# Minibinder variants against a Bacillota bis(5'-nucleosyl)-tetraphosphatase

The target was bis(5'-nucleosyl)-tetraphosphatase (symmetrical) from Bacillota.

Target sequence: MTLEEMKRKLRKSMNDKRFLHSLGVMQTAEKLAGRYGEDIEKAKVAGLLHDCAKGLDMECQLKLVKYFGILLDDIERREKVLIHGPLGAAIAKVEYGINDELILTAIKVHTTGDADMSLLDRIIFLSDFIEPNRCFPGVEELRVKAFQDLDDAIIGAFDSTIRYVLSKKSLLHPRTILGRNFILMQRESEGRV

Starting binder: SSLIEEMYRVQGKEILEVILEIFERIIEENGGEDADAIREQMVDLLRDLNPNIYRMFKELVRDWGADDLKRFVRELAEFIEAQ

A model of the two together, with the target as the first chain:
């Protein structure tokens, strides 16, 4: 399936604002991939498709989770806003013909982050926060930082996520904490060498 | 206009093409004549975009009639074609 075919299929599956967001993430991921040396086409595909499950209402998403045999952990079962990551990876594989495990993983973990994220994972995670259509306090500062120091910007995105989840008094997925701590510990080790 | 140039700078060509298509649809669905409905729907689309673009657009179109809104969409289309 060509990228243009993917765009047409995705556009039919979701509302205008979600599709514009997906294009924004694709474009941002392309720019970050160029800046940091990732495969540009992989970044574009992962960015475009990262939210492909969100065209479906929650009832449909839950039915497909069951149909695909996706194993949700205790937090994901309770925080249903997180399921479009793993479900999106399954839909990208089945409906869009994506077999590249790097792309599928980037889609899967984009909702929470994770420890030891690949370069592609990090690019997609950050692109979701800073794409041109995002508007929240601090986003412009984060956009500037993203092109200067990828991992420092990702820490900022983790902090934003954690503050948001705490403000909603919602469950915080442990992978977000593990992801943030992994980057901090890695930077500390690099400073010792 | 300076707004169209800023939209292009922020969004890029491809996103701006999609915005154009949506604006054309909004005009058509409102019979090309209901300026209040057209304006409200265009402003609603842009509300989640860059705050400066949203604010500039909302202010610019405040007192526009349907002919003004159609002219803006035509100017946007011409700008994109020239890129």
């Amino acid at each position: 399936m060509t990228l243009e075919e993917m765009k047409r299929k995705l556009r039919k599956s979701m509302n205008d604002k979600r599709f514009l967001h997906s294009l924004g993430v694709m474009q941002t991921a392309e720019k970050l991939a160029g800046r940091y040396g990732e495969d540009i086409e992989k970044a574009k595909v992962a960015g475009l498709l990262h939210d492909c499950a969100k065209g479906l209402d929650m009832e449909c998403q839950l039915k497909l989770v069951k149909y695909f045999g996706i194993l949700l952990d205790d937090i994901e079962r309770r925080e249903k806003v997180l399921i479009h990551g793993p479900l999106g990876a399954a839909i990208a594989k089945v409906e869009y013909g994506i077999n590249d495990e790097l792309i599928l993983t980037a889609i899967k973990v984009h909702t929470t982050g994770d420890a030891d994220m690949s370069l592609l994972d990090r690019i997609i995670f950050l692109s979701d926060f800073i794409e041109p259509n995002r508007c929240f306090p601090g986003v412009e500062e984060l956009r500037v930082k993203a092109f200067q120091d990828l991992d420092d910007a990702i820490i900022g995105a983790f902090d934003s996520t954690i503050r948001y989840v705490l403000s909603k008094k919602s469950l915080l997925h442990p992978r977000t904490i593990l992801g943030r701590n992994f980057i901090l510990m890695q930077r500390e080790s690099e400073g010792r060498v | 206009s300076s707004l169209i140039e800023e939209m292009y700078r922020v969004q890029g060509k491809e996103i701006l093409e999609v915005i154009l298509e949506i604006f054309e649809r909004i005009i058509e669905e409102n019979g090309g004549e209901d300026a209040d409905a057209i304006r409200e729907q265009m402003v609603d689309l842009l509300r989640d975009l860059n705050p400066n673009i949203y604010r500039m657009f909302k202010e610019l179109v405040r007192d526009w009639g349907a002919d003004d809104l159609k002219r803006f969409v035509r100017e946007l289309a011409e700008f994109i074609e020239a890129q």

All structures and binding outcomes here were predicted by computer, and none was measured.

## Variant 1: R25H/L45Q

In the starting binder, which served as the first reference, Arg25 on helix 2 formed a salt bridge with target Asp16. Leu45 on helix 3 only grazed target Asp16, Lys17 and Leu20.

The modelled interaction got much weaker, and no reliable bound arrangement emerged. Histidine is shorter than arginine and mostly uncharged, so it may have failed to keep the salt bridge. Glutamine could also have disturbed a hydrophobic spot, and the two effects could not be separated.

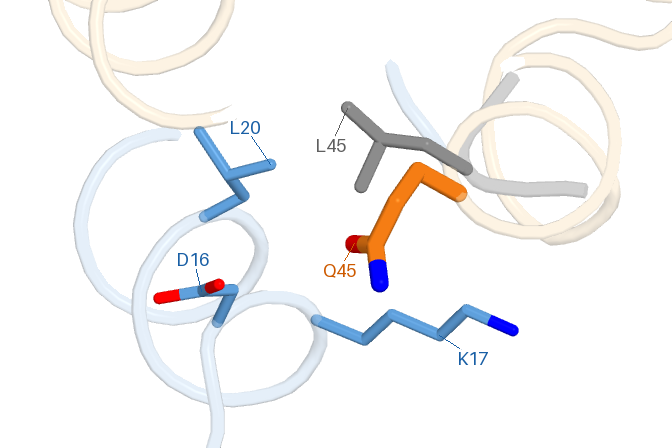
L45Q near target Asp16, Lys17 and Leu20, with the old side chain in gray, the new one in orange and target residues in blue. Dashes in these pictures mark polar contacts in a single prediction; the discussion ignores those that don't recur across predictions.

## Variant 2: I15Q

Ile15, on binder helix 2, packed against target Leu23 and Gln27.

The calculation disfavored this mutation. Gln15 lay against target Leu20 and Gln27 and hydrogen-bonded to Gln27 and Asn133, but no longer touched Leu23. Its amide had found polar partners, so the contacts offered no clear reason for the decline.

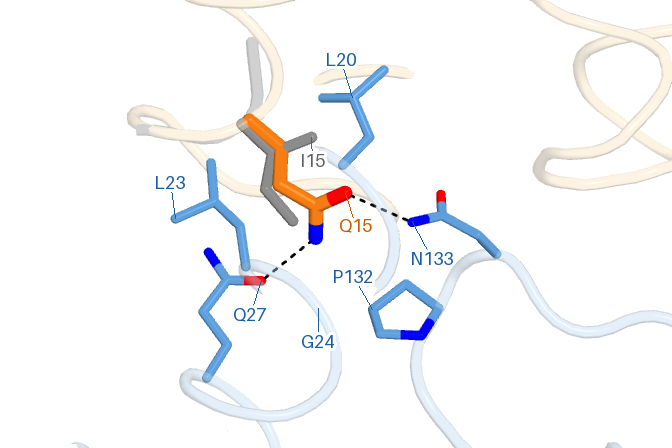
I15Q among target Leu20, Leu23, Gln27 and Asn133.

## Variant 3: L3V

Leu3, near the start of binder helix 1, had no lasting contact with the target.

Predicted binding was essentially unchanged, and the reference was kept. The smaller Val3 also stayed clear of the target, consistent with a position outside the interface.

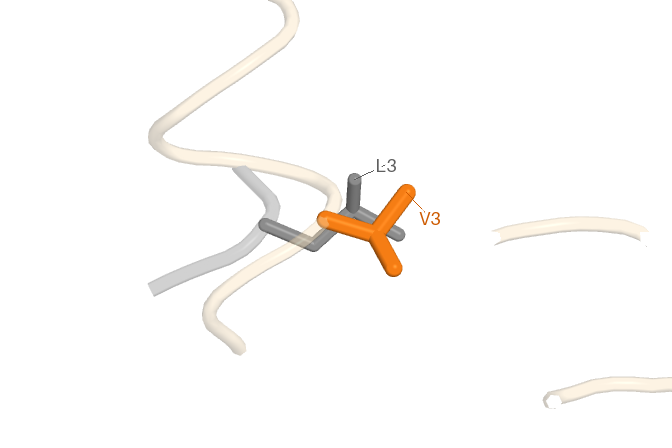
L3V, with no target residue close enough to be drawn.

## Variant 4: I19L

Ile19, on binder helix 2, rested against target Leu20.

The variant was about level with the reference by the score and was not adopted. Leu19 made the same contact, which suggested that either of these equally sized hydrophobic side chains could cover target Leu20.

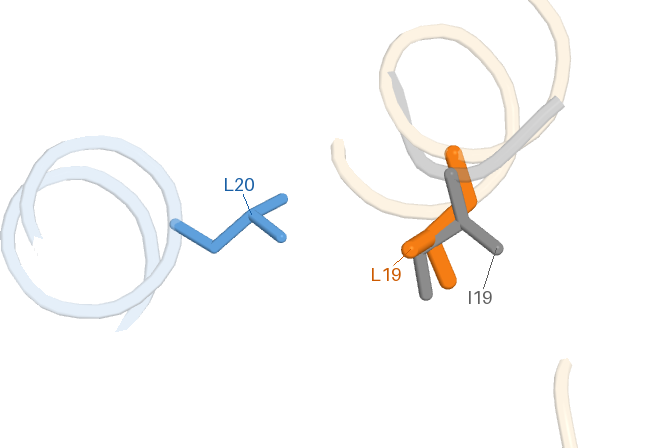
I19L beside target Leu20.

## Variant 5: L45I/P51F

Binder Leu45 lightly touched target Asp16, Lys17 and Leu20, while Pro51 on helix 4 packed against target Cys135.

Together the mutations were predicted to diminish binding sharply, and the model could not place the binder with confidence. Replacing a compact, rigid proline with a bulky aromatic residue might have distorted the start of helix 4. Isoleucine's branching near the backbone might equally have fitted poorly in helix 3.

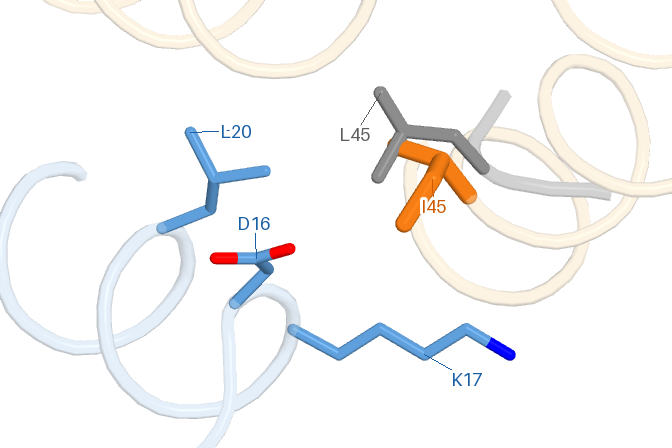
L45I near target Asp16, Lys17 and Leu20.

## Variant 6: E21R

Glu21, on binder helix 2, formed a salt bridge with target Arg11.

This variant was expected to be a far weaker binder, and it had no dependable docked position. The charge reversal probably turned an attraction to target Arg11 into a repulsion.

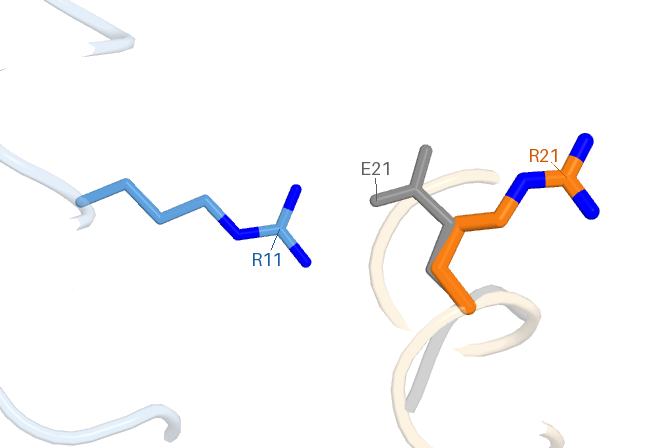
E21R with target Arg11.

## Variant 7: K58R

Lys58, on binder helix 4, made no steady contact with the target.

The mutation was predicted to boost binding, and the variant became the reference. Arg58 kept the positive charge and likewise stayed off the target, so contacts did not explain the gain.

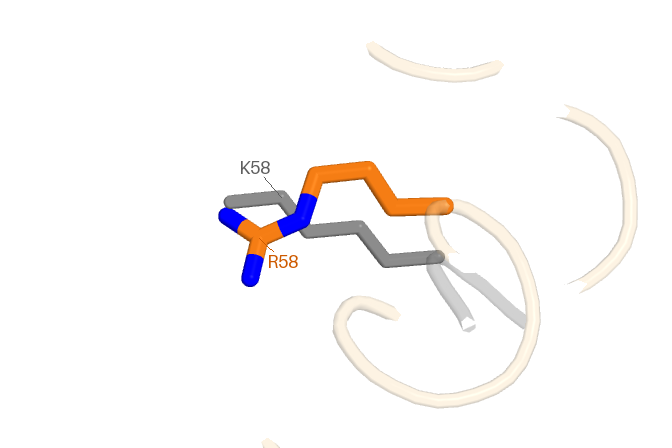
K58R, with no target residue near enough to show.

## Variant 8: I15Q

In the reference that now carried Arg58, binder Ile15 packed against target Leu23.

Glutamine was strongly disfavored by the calculation, and the reference stood. Gln15 touched target Leu20 and Leu23 and again hydrogen-bonded to Gln27 and Asn133. Elsewhere, binder Leu45 lost its contact with target Leu20. The local contacts looked reasonable, so the cost may have come from a shift in how the whole binder sat.

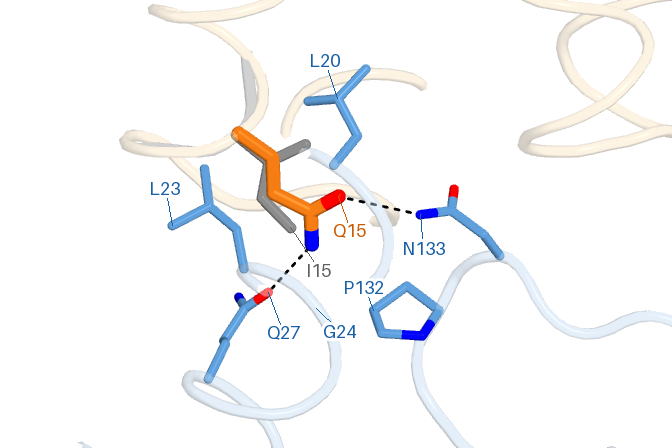
I15Q with target Leu20, Leu23, Gln27 and Asn133.

## Variant 9: I15Q/V43E

Binder Ile15 lay against target Leu23, whereas Val43 on helix 3 had no persistent target contact.

The modelled interaction got stronger, and both mutations passed into the new reference. Gln15 made the same contacts as in variant 8, and Glu43 did not engage the target. Binder Val10 now reached target Pro132, binder Glu14 packed on target Leu23, and binder Asn50 hydrogen-bonded to target Asn133. Meanwhile, binder Val18 left target Leu23, and binder Asp44 lost its salt bridge and backbone hydrogen bond to target Lys17.

Only V43E distinguished this variant from the previous one, so it made the difference when Gln15 was present. It probably acted indirectly, perhaps by settling the binder closer to the target's Pro132–Cys135 loop.

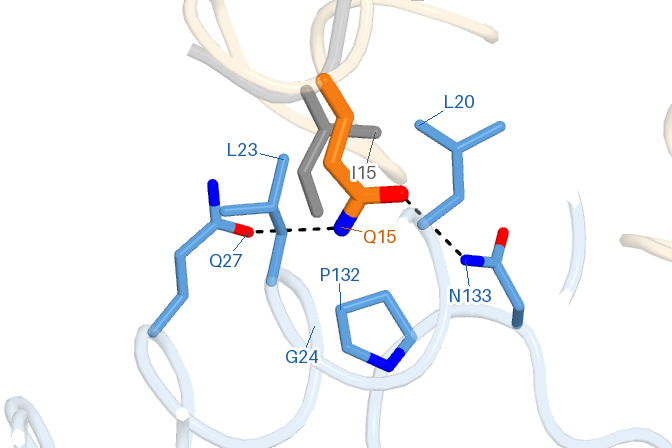
I15Q with target Leu20, Leu23, Gln27, Pro132 and Asn133.

## Variant 10: E21L/L45A

Binder Glu21 was paired with target Arg11, and binder Leu45 sat at the fringe of target Asp16, Lys17 and Leu20.

The variant was far inferior by the score and yielded no trustworthy complex. Leucine could not replace the salt bridge, a likely cost in view of E21R. Alanine may also have left a gap in the binder's own packing, so neither mutation could be singled out.

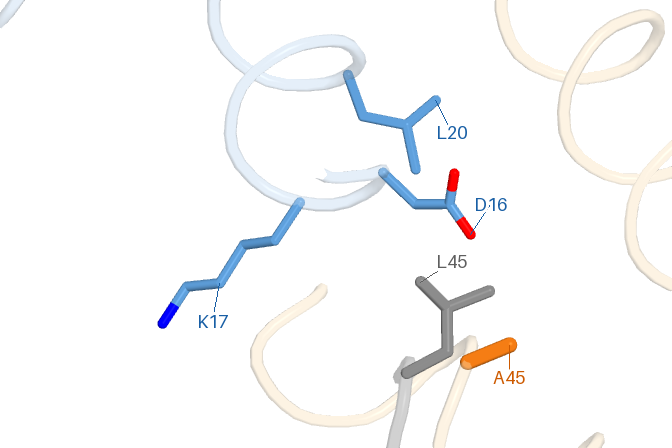
L45A near target Asp16, Lys17 and Leu20.

## Variant 11: L3V

In the reference containing Gln15, Glu43 and Arg58, binder Leu3 still had no stable target contact.

Here the mutation was predicted to diminish binding greatly. Val3 remained off the target, yet binder Asn50 lost its hydrogen bond and packing with target Asn133, and binder Asn52 lost contact with target Cys135. The same mutation had been neutral in variant 3. Its effect therefore seemed indirect and dependent on the rest of the sequence.

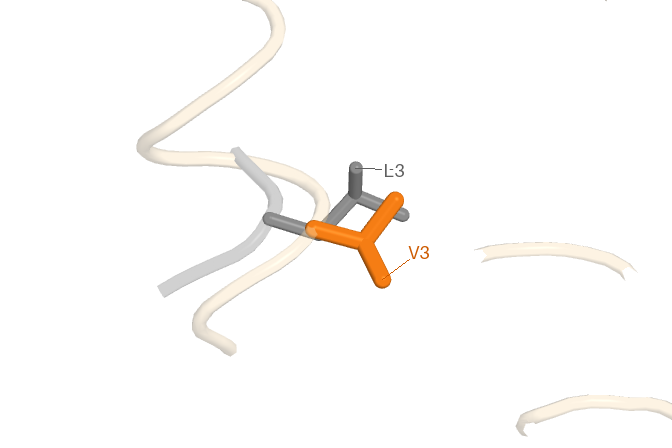
L3V, with no target residue within drawing range.

## Variant 12: E81A

Glu81, on helix 5 near the binder's C-terminus, had no regular contact with the target.

The variant was expected to be a stronger binder and took over as the reference. Ala81 made no steady contact either. Alanine suits helices and removed a negative charge, but nothing at the interface accounted for the result.

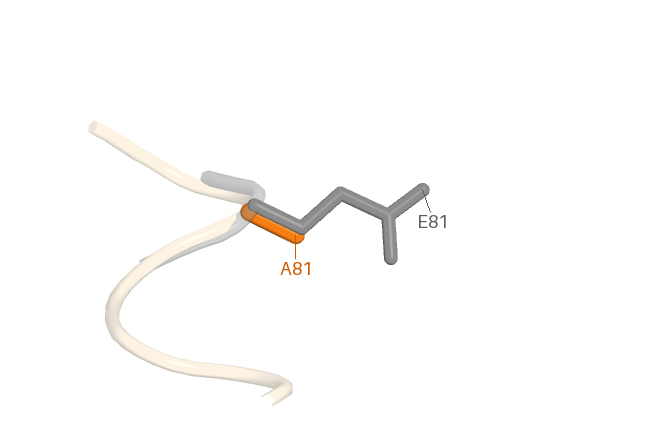
E81A, with no target residue close enough to appear.

## Variant 13: Q15I

Binder Gln15 packed against target Leu20 and Leu23 and hydrogen-bonded to target Gln27 and Asn133.

Restoring isoleucine made the modelled interaction much weaker. Ile15 touched target Leu23 and Gln27, but its side chain could form no hydrogen bonds. Binder Val18 regained target Leu23, while the Val10, Glu14 and Asn50 interactions gained in variant 9 disappeared. Gln15 thus appeared to support the arrangement reached with Glu43, although it had been disfavored with Val43.

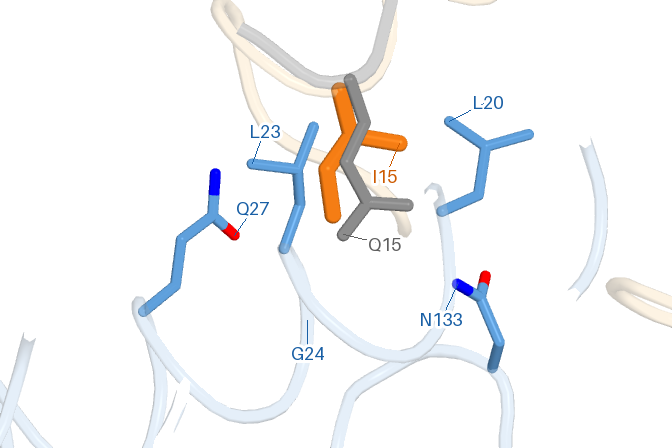
Q15I among target Leu20, Leu23, Gln27 and Asn133.

## Variant 14: V10Y/Q15M

Val10, on binder helix 1, rested on target Pro132. Binder Gln15 linked target Gln27 and Asn133 through hydrogen bonds and touched target Leu20 and Leu23.

The calculation heavily disfavored the pair. Tyr10 hydrogen-bonded to target Glu140 in place of the Pro132 contact, and Met15 packed on target Leu23 and Asn133. Binder Ile22 gained target Leu20, but binder Asn50 and Asn52 released target Asn133 and Cys135. Losing the glutamine amide was a plausible cause, as in Q15I, though the bulky tyrosine could also have contributed.

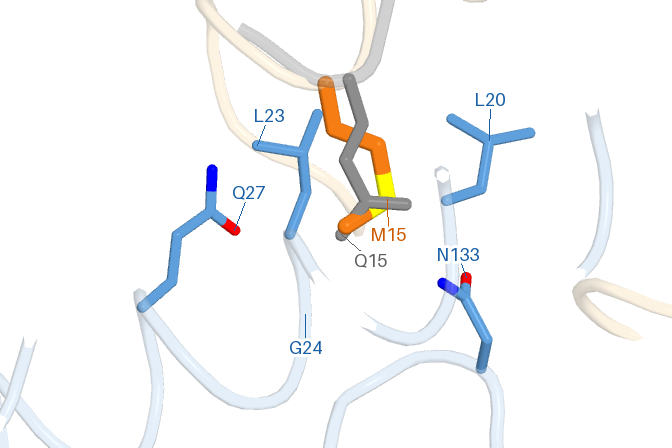
Q15M with target Leu20, Leu23, Gln27 and Asn133.

## Variant 15: I19V/L49A

Binder Ile19 contacted target Leu20, and Leu49 on binder helix 3 packed against target Leu20 and Asn133.

A much weaker binder was predicted, so the reference was retained. Val19 still reached target Leu20, but Ala49 only brushed target Asn133 and Arg134. Binder Asp44 recovered its backbone hydrogen bond to target Lys17, while binder Asn50 and Asn52 again let go of the target loop. The lost bulk at position 49 seemed the likelier cause, although it was not tested alone.

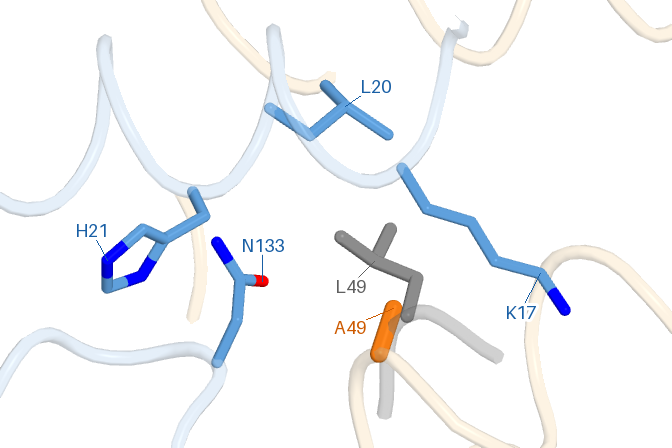
L49A near target Lys17, Leu20, His21 and Asn133.

## The best design

The best design was variant 12, carrying I15Q/V43E/K58R/E81A. It was far superior to the start by the score, and its interface was predicted with confidence.

Final binder: SSLIEEMYRVQGKEQLEVILEIFERIIEENGGEDADAIREQMEDLLRDLNPNIYRMFRELVRDWGADDLKRFVRELAEFIAAQ

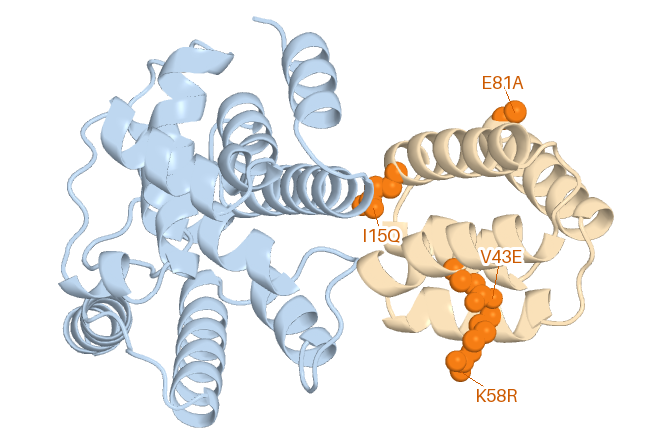
The whole final complex, with the target in pale blue, the binder in pale orange and side chains that differ from the start as orange spheres.

## What this target wants from a binder

The predictions favored hydrophobic cover for target Phe19 and Leu20, supplied by binder Val18, Ile19 and Leu49. Leucine served equally well at position 19, whereas shrinking positions 19 and 49 together was disfavored.

Around that patch, the favored designs kept complementary charges: binder Glu14 for target Lys7, Glu21 for target Arg11 and Arg25 for target Asp16. Reversing the charge at position 21 was the clearest thing to avoid. Every variant that replaced binder Leu45 also fared badly in the calculation, though each carried a second mutation.

At the target's Pro132–Cys135 loop, the predictions favored hydrogen bonds to Asn133 from binder Gln11, Gln15 and Asn50, with binder Val10 on Pro132 and binder Pro51 and Asn52 on Cys135. Gln15 also bonded to target Gln27, but was favored only in designs with Glu43. Loss of the Asn50 hydrogen bond repeatedly accompanied large predicted declines. Positions off the interface mattered too: Arg58 and Ala81 were favored, while Val3 was disfavored once the loop contacts had formed.